# Mutating a nanobody against a Paenibacillus DinB-like protein

The target is a DinB-like domain-containing protein from Paenibacillus.

Target sequence: MEEMIWRQLDFVRSQTLKLVRTIPEEKLTMIPAGFRNHMLWNLGHLALVLDKYAYSFTGRTPKLPAIYQELFANGTVPAEWSSESPALDEILKVLEDQPLQVKAELSGRLEEKIDPYTTSSGYRIETVGQLINFTTYHEGMHFSVLKLYNKIV

Starting nanobody, numbered sequentially along the chain: QVQLVESGGGPVEAGGSLRLSCAASGRTYLVSIMAWFRQAPGKEREFLSVLRLSSGETSIADSVKGRFTMSRDPAKITVYLQMNGLKPEDTAVYYCAAGIFLGDFDYLGNEDFDDWGQGTQVTVSS

Here is the predicted structure of the unmutated complex.
């Protein structure tokens, strides 16, 4: 069961990175009409959410610089940024390294209880493994946003 | 996007050795694995070896284990295939490939490779 979660995490992140390879770099910071963020924001957001779920919500030290919370947290928008965003290649390197780093820290610990957390959609999460499993759904949502944005920008 | 250039092919007598090189250029920050394949006339492309750039981890096909070794130059995006004990059956066009794949190599498929070189001919005479 634990191995299935790690395989899913690896697969989902690999698909995100393969999608980015197909997108002209100049599109990554274009904000589509009717929307408030762009593909680069969505990539930073993916990095931030996995970092929070794997570490902050499990009582561990976050790995990402504080700038990720400032720029990529829910409710933030690129038009209101007061700091310069990390470079694309920095964000992509973070995204590439995260699954292995998370597995290295949490392998064997997926049954650990956390303070219960209810997602904005009402899904109740009570263990480390459930936190990690939820992030693959979350990434799938943003993967679809990336695909849509690529078509409309 | 990523350009792959193979070198080191050519004619060789049976029992001999060759070392193939593949240099990657372009958007190489989007490459996590590199691999060697070969294709003999009239046959399907055959996987030979793969290497994970971040760690140097390798996997090699059973058909060439013990004779072929894959390695990398850690200072640049270049991988090598050392081929020893060559046989006429090793005659083929050898291709370098690159892709993004974060999982265990047991689950690696041909679809995980996005970039391919033009190939280099290896011809082993008897």
């Amino acid at each position: 069961m634990e191995e299935m979660i790690w395989r899913q995490l690896d697969f989902v992140r690999s698909q995100t990175l393969k999608l980015v390879r197909t997108i002209p770099e100049e599109k990554l910071t274009m904000i589509p009409a009717g929307f408030r963020n762009h593909m680069l924001w969505n990539l930073g957001h993916l990095a931030l959410v996995l970092d929070k779920y794997a570490y902050s919500f499990t009582g561990r030290t976050p790995k990402l610089p504080a700038i990720y919370q400032e720029l990529f947290a829910n409710g933030t928008v690129p038009a209101e940024w007061s700091s310069e965003s990390p470079a694309l290649d920095e964000i992509l390197k973070v995204l590439e390294d995260q699954p292995l780093q998370v597995k290295a820290e949490l392998s064997g610990r997926l049954e650990e209880k956390i303070d219960p957390y209810t997602t904005s959609s009402g899904y109740r999460i009570e263990t480390v493994g459930q936190l990690i499993n939820f992030t693959t759904y979350h990434e799938g949502m943003h993967f679809s946003v990336l695909k849509l944005y690529n078509k409309i920008v | 996007q990523v350009q792959l250039v193979e070198s080191g092919g050519g004619p060789v007598e049976a029992g001999g050795s060759l070392r193939l090189s593949c240099a990657a250029s372009g958007r190489t920050y989007l490459v996590s694995i590199m691999a060697w394949f070969r294709q003999a006339p009239g046959k399907e492309r055959e996987f030979l070896s793969v290497l994970r750039l971040s760690s140097g981890e390798t996997s090699i096909a059973d058909s060439v284990k013990g004779r072929f070794t894959m390695s990398r130059d850690p200072a640049k995006i270049t991988v090598y295939l050392q081929m020893n004990g060559l046989k006429p059956e090793d005659t083929a066009v050898y291709y370098c490939a690159a892709g993004i794949f974060l999982g265990d190599f047991d689950y690696l498929g041909n679809e995980d490779f996005d970039d391919w070189g033009q190939g280099t001919q290896v011809t082993v005479s008897s």

Every structure described here, and every gain, loss or unchanged result, is a computational estimate rather than a measurement.

1. The first variant combines V31P in CDR1 with G103A in CDR3, and it ranks lower than the starting nanobody. Neither molecule can be placed reliably on the target, so contacts cannot explain the difference. Both mutations restrict the backbone, which may disfavor useful loop shapes. The starting sequence remains the working design, meaning the best so far and the base for the next variant.

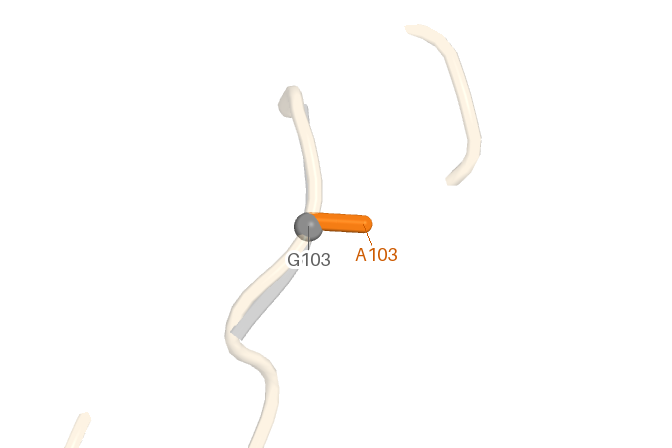
G103A in an overlay, with the old side chain gray and the new one orange; target residues, blue in these close-ups, are too distant to appear. Each close-up shows one of several predicted models, with close polar atoms joined by dashes; some don't hold up in repeat predictions, and the text doesn't count them.

2. With F101H and D114L, both in CDR3, predicted affinity rises. A credible binding pose now emerges, in which binder His101 grazes target Ser14 and binder Leu114 rests against target Arg21. Arginine has a hydrocarbon stretch beneath its charged tip, so leucine can be a good neighbor for it. The effects of the two mutations cannot be separated, and both enter the working design.

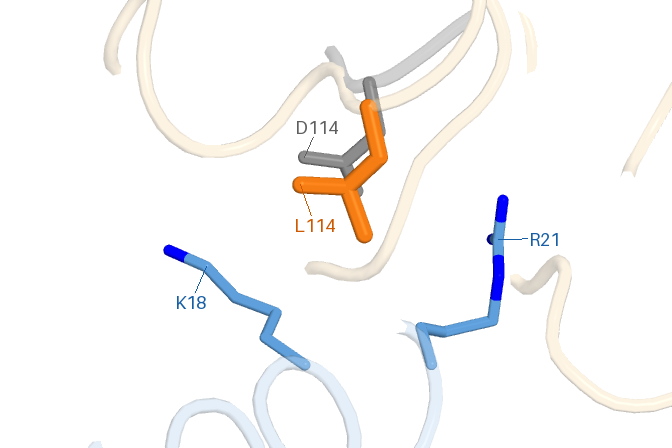
D114L beside target Lys18 and Arg21.

3. L30K in CDR1, with I100F and Y107F in CDR3, brings a large predicted loss. In the working design, binder Leu30 lies against target Leu17, Val20, Arg21 and Leu92, with a backbone hydrogen bond to Arg21. Binder Ile100 covers target Ser14, Leu17, Lys18 and Arg21, while binder Tyr107 meets target Arg7. The variant has no dependable pose and is dropped. A charge on this partly hydrophobic patch, or a broad ring where isoleucine fits, could each be responsible.

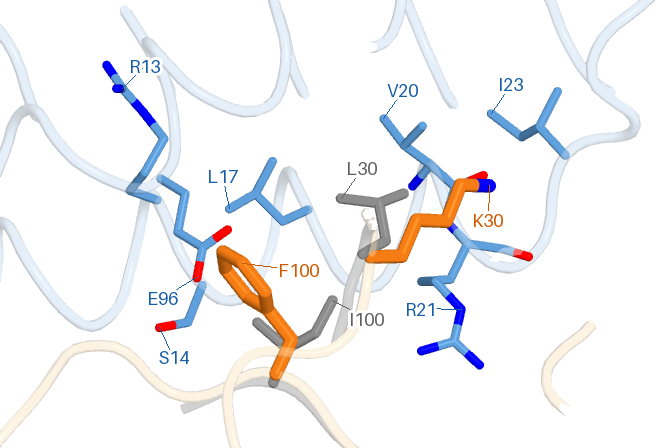
L30K and I100F in an overlay with target Arg13, Ser14, Leu17, Val20, Arg21, Ile23 and Glu96.

4. The CDR3 pair D106Y and E111D ranks higher and is carried forward. Binder Asp106 only brushes target Arg7, and the tyrosine replacing it finds no lasting partner. At binder position 111, glutamate and the shorter aspartate are both on the fringe of target Lys18. These marginal contacts do not account for the gain.

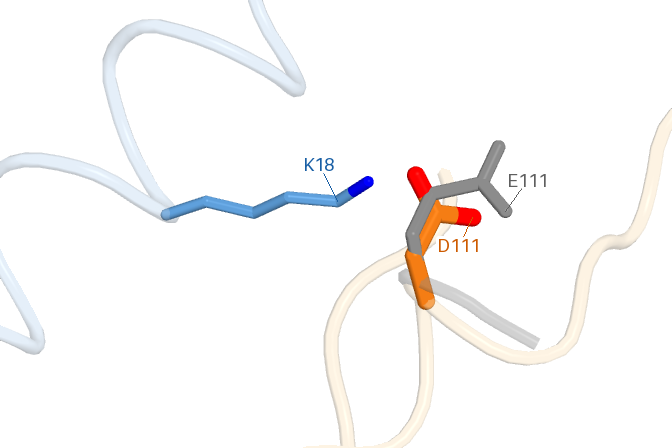
E111D near target Lys18.

5. Y29E in CDR1 joins L102E and G103Y in CDR3, and predicted affinity falls sharply. Binder Tyr29 ordinarily hydrogen-bonds to target Glu25 and leans on Asp89 and Leu92. Binder Leu102 nestles among target Asp10, Arg13, Ser14, Glu96 and Pro99, with the neighboring Gly103 just reaching Asp10. Both new glutamates would therefore face acidic residues, and the tyrosine would need room that glycine does not. Repulsion and crowding are only inferences, since the variant cannot be placed with confidence. The working design stands.

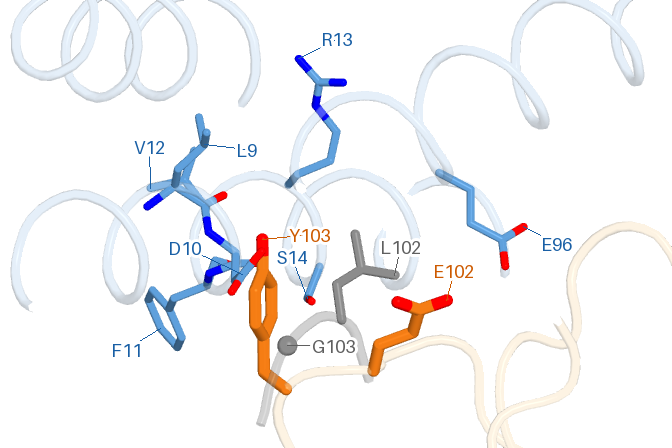
L102E and G103Y in an overlay with target Leu9, Asp10, Phe11, Val12, Arg13, Ser14 and Glu96.

6. A variant carrying Y29L in CDR1 and D115V in CDR3 ranks far lower. Leucine cannot supply the hydrogen bond from binder Tyr29 to target Glu25, and valine cannot replace the salt bridge from binder Asp115 to target Arg21. No reliable pose remains. At least one of the original side chains seems important, and the working design keeps both.

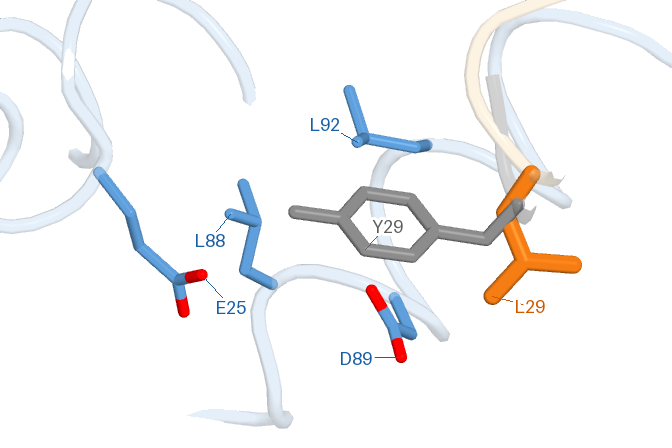
Y29L with target Glu25, Leu88, Asp89 and Leu92.

7. S32A in CDR1, together with Y107S and L114A in CDR3, produces a large predicted loss. Binder Ser32 has only a glancing contact with target Glu96, but binder Tyr107 and Leu114 lie against target Arg7 and Arg21, respectively. Shrinking those two probably removes useful packing against the arginines. The model no longer settles on a trustworthy complex, and the variant is set aside.

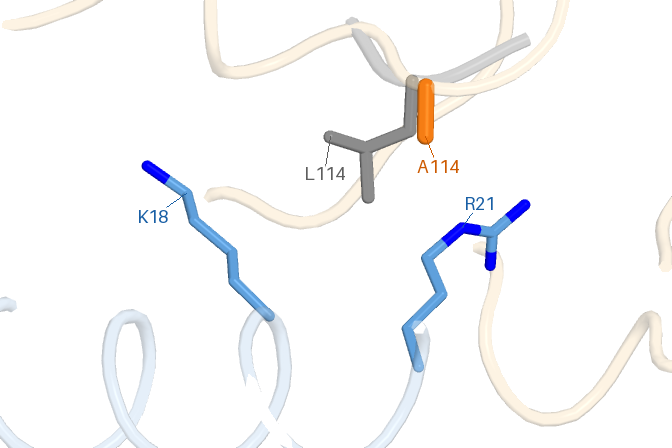
L114A beside target Lys18 and Arg21.

8. Y106R, alone in CDR3, gives a predicted gain and joins the working design. Where binder Tyr106 has no consistent partner, Arg106 forms a salt bridge with target Glu3. The adjacent binder Tyr107 also gains a hydrogen bond to Glu3, although binder Tyr29 loses its packing against target Asp89. Because this is a single mutation, the gain belongs to it. The likely reason is that a long, positive side chain reaches an acid that neither aspartate nor tyrosine engages from this position.

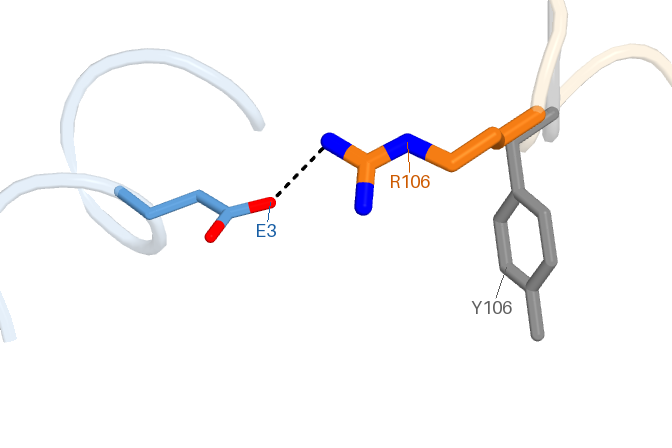
Y106R with target Glu3.

9. Predicted affinity falls with S32D in CDR1 and Y107W and D115N in CDR3. Binder Asp32 brings a negative charge close to target Glu96. Binder Trp107 still covers target Arg7 but lacks the hydrogen bond to Glu3, and binder Asn115 offers target Arg21 a hydrogen bond in place of a salt bridge. Packing also shifts around binder Leu30, Leu102 and Leu114. Each mutation has a plausible cost, so none can be singled out, and none is kept.

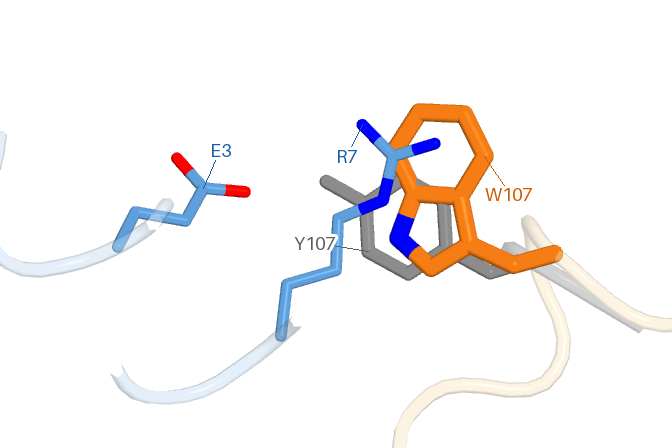
Y107W with target Glu3 and Arg7.

10. L30A in CDR1 and L102Y in CDR3 rank far below the working design, which stays as it is. Alanine is too short to reproduce the packing of binder Leu30 against target Leu17, Val20, Arg21 and Leu92. Tyrosine may be too bulky for the place that binder Leu102 occupies among target Arg13, Ser14, Leu17 and Glu96. With no convincing pose for the variant, either explanation remains possible.

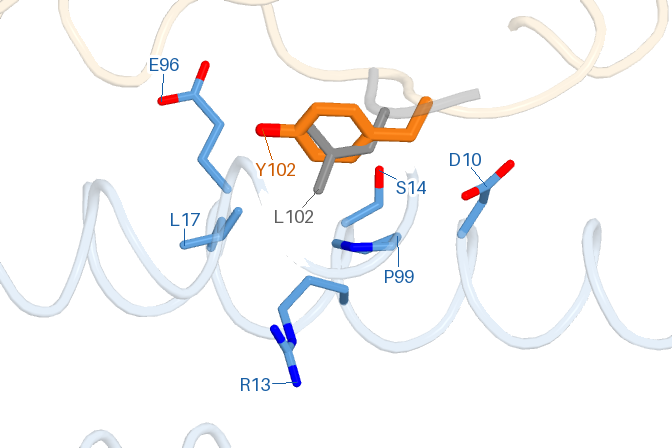
L102Y among target Asp10, Arg13, Ser14, Leu17, Glu96 and Pro99.

11. V31I and S32T in CDR1, plus S55T in CDR2, rank higher, and all three pass into the working design. Binder Thr32, with its extra methyl group, packs against target Glu96, which serine only skims. Binder Ile31 stays as peripheral to target Arg21 as valine, and binder position 55 has no stable contact either way.

The rest of CDR1 adjusts too. Binder Arg27 trades a hydrogen bond to the backbone of target Ile23 for a salt bridge with Glu25. Binder Tyr29 regains target Asp89, while binder Leu30 lets go of target Val20 and Leu92. The gain could come from the threonine contact or from this wider rearrangement.

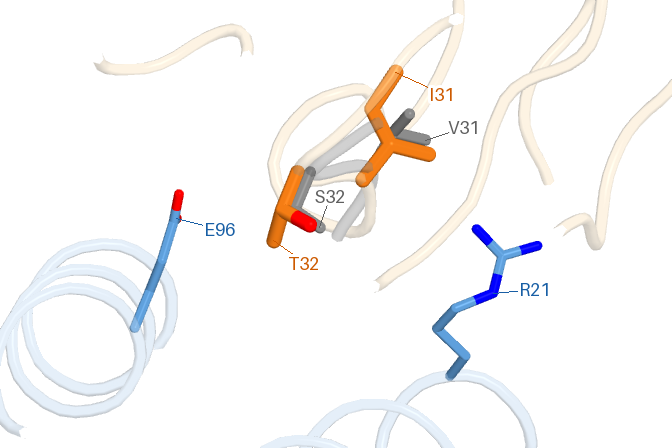
S32T and V31I with target Arg21 and Glu96.

12. With L102N and Y107Q in CDR3, predicted affinity falls steeply. Binder Leu102 in the working design fits against target Asp10, Arg13, Ser14 and Leu17, while binder Tyr107 serves both target Glu3 and Arg7. The amide replacements leave no reliable pose and are discarded. Although most of these target residues are polar, they appear to favor a nonpolar or aromatic surface at one or both sites.

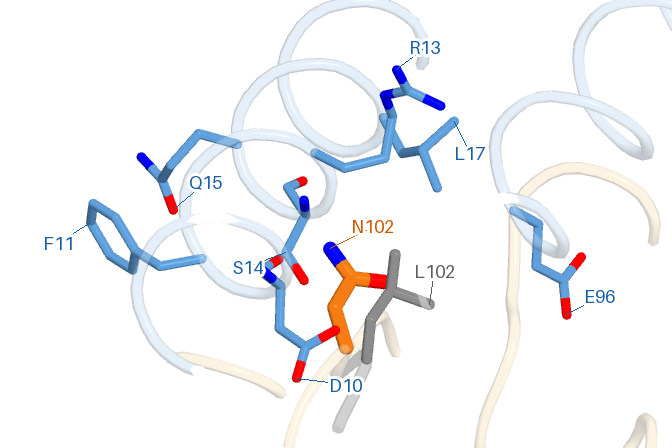
L102N in an overlay with target Asp10, Phe11, Arg13, Ser14, Gln15, Leu17 and Glu96.

13. R27Y in CDR1 and L102I in CDR3 bring a predicted loss and are not retained. Binder Tyr27 gives up the salt bridge to target Glu25 and finds no steady substitute. Binder Ile102 keeps leucine's contacts, including the backbone hydrogen bond to target Ser14, and adds Glu96 and Pro99, while binder Ile100 slips off Ser14. The missing salt bridge is a reasonable suspect, but isoleucine's different branching may also matter. Touching more residues at one position does not ensure a better design.

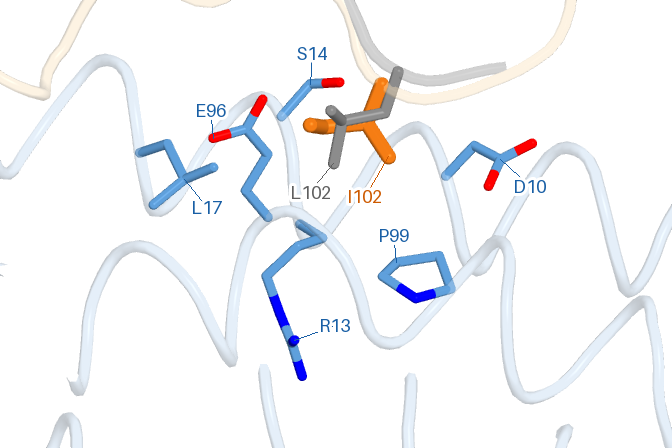
L102I among target Asp10, Arg13, Ser14, Leu17, Glu96 and Pro99.

14. R27K, alone in CDR1, leaves predicted affinity essentially unchanged. Binder Lys27 makes a salt bridge to target Glu25 just as arginine does, suggesting that positive charge with enough reach matters more here than the shape of the tip. The working design keeps Arg27.

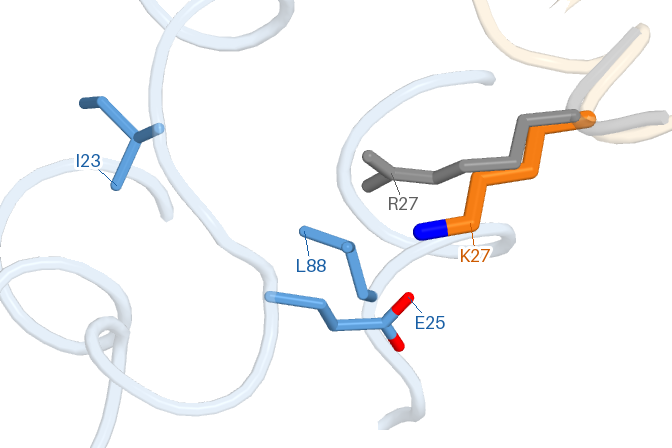
R27K with target Ile23, Glu25 and Leu88.

15. The CDR3 mutations L102P and L114R rank far lower, and the working design is unchanged. Proline constrains the loop and lacks an amide hydrogen, so it could disturb both the packing of binder Leu102 and its backbone hydrogen bond to target Ser14. Binder Arg114 would put a positive charge against target Arg21. The variant's placement is too uncertain to confirm either effect.

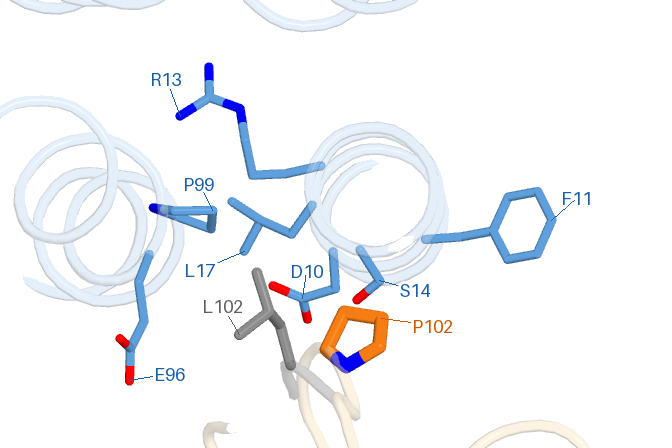
L102P in an overlay with target Asp10, Phe11, Arg13, Ser14, Leu17, Glu96 and Pro99.

16. D104S and L114Y, both in CDR3, rank about level with the working design and are not adopted. Binder position 104 has no persistent target contact before or after. Binder Tyr114 extends across target Lys18 as well as Arg21, but there are losses elsewhere: the backbone hydrogen bond between binder Leu30 and target Arg21, the packing of binder Ile100 on target Ser14, and the hydrogen bond from binder Tyr107 to target Glu3. These changes may roughly cancel.

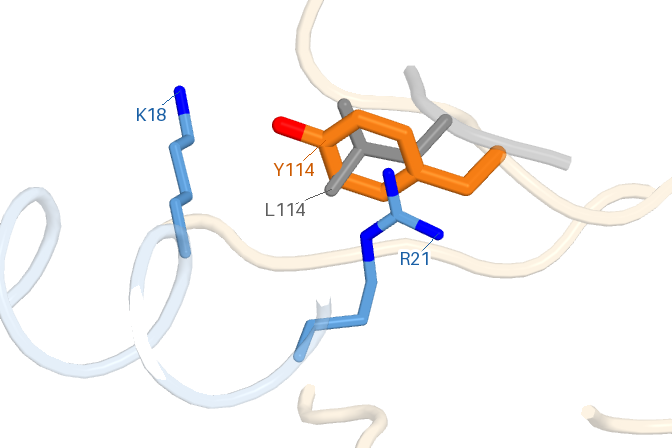
L114Y beside target Lys18 and Arg21.

17. R27T in CDR1, with D111R and D112E in CDR3, leads to a large predicted loss. Threonine cannot maintain the salt bridge from binder Arg27 to target Glu25. Binder Arg111 would bring positive charge near target Lys18, and lengthening binder Asp112 could upset its salt bridge to that same lysine. Poorer charge pairing is a plausible cause, though there is no dependable pose to inspect. None of the three is kept.

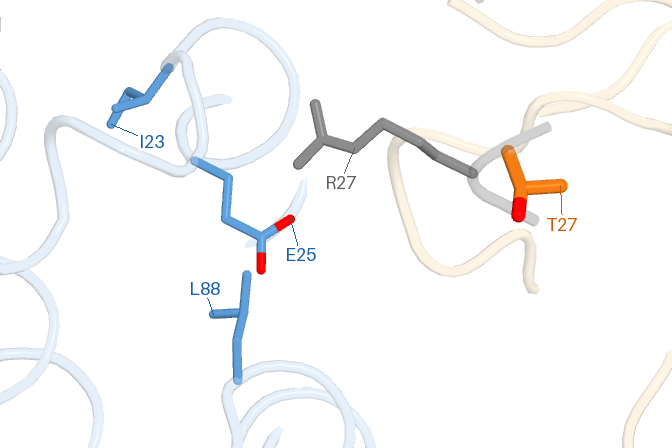
R27T in an overlay with target Ile23, Glu25 and Leu88.

18. With Y29K in CDR1 and Y107F and L114R in CDR3, predicted affinity falls a long way. Binder Lys29 forms a salt bridge with target Asp89 but loses tyrosine's hydrogen bond to Glu25 and its packing on Leu92. Binder Phe107 stays against target Arg7, without the hydroxyl needed for Glu3. Binder Arg114 still lies along target Arg21, now with like charges close together. One new salt bridge apparently cannot offset these combined costs, and the variant is dropped.

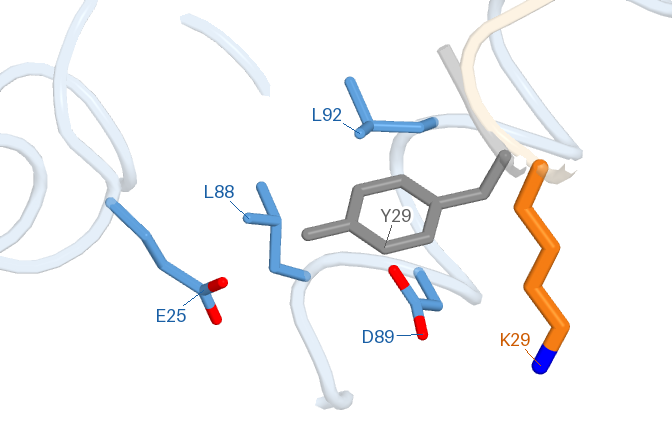
Y29K with target Glu25, Leu88, Asp89 and Leu92.

The best design overall is variant 11, which carries V31I, S32T, S55T, F101H, D106R, E111D and D114L relative to the start. It ranks far higher than the starting nanobody, and its interface is predicted with moderate confidence.

Final sequence: QVQLVESGGGPVEAGGSLRLSCAASGRTYLITIMAWFRQAPGKEREFLSVLRLSTGETSIADSVKGRFTMSRDPAKITVYLQMNGLKPEDTAVYYCAAGIHLGDFRYLGNDDFLDWGQGTQVTVSS

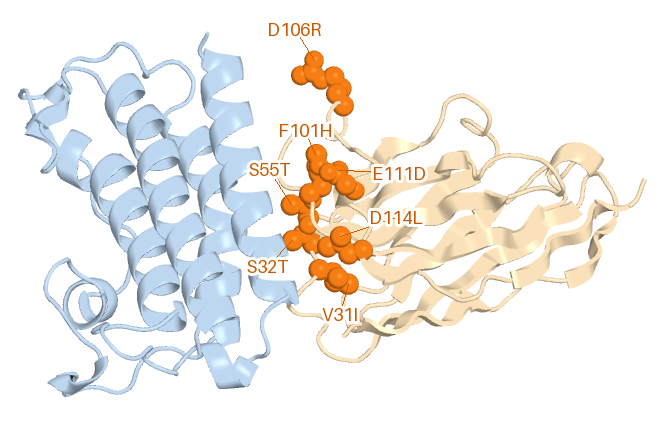
The whole final complex, with the target pale blue, the binder pale orange and the side chains that differ from the start as orange spheres.

For this target, the predictions favor a binder that uses CDR1 and CDR3 to lay hydrophobic side chains along a largely helical, charged surface. Binder Ile100 and Leu102 cover the target helix from Asp10 to Arg21, and binder Leu30 and Leu114 also meet Arg21. Leu30 and Leu102 add backbone hydrogen bonds, to target Arg21 and Ser14. Leucine is the best-supported choice at 102, although every alternative comes with other mutations. Position 114 appears to accept tyrosine too, and a small, neutral threonine at 32 suits target Glu96.

Around this packing, the predictions favor complementary charges: binder arginine or lysine at 27 for target Glu25, arginine at 106 for Glu3, and aspartates at 112 and 115 for Lys18 and Arg21. They also favor binder tyrosines at 29 and 107, which combine packing with hydrogen bonds to target Glu25 and Glu3.

What to avoid is inferred from combined mutations and is less certain position by position. The predicted losses accompany like charges near target Lys18, Arg21 or Glu96, polar, aromatic or proline replacements for binder Leu102, a shortened or charged side chain at binder position 30, and removal of either interface tyrosine or an established salt bridge.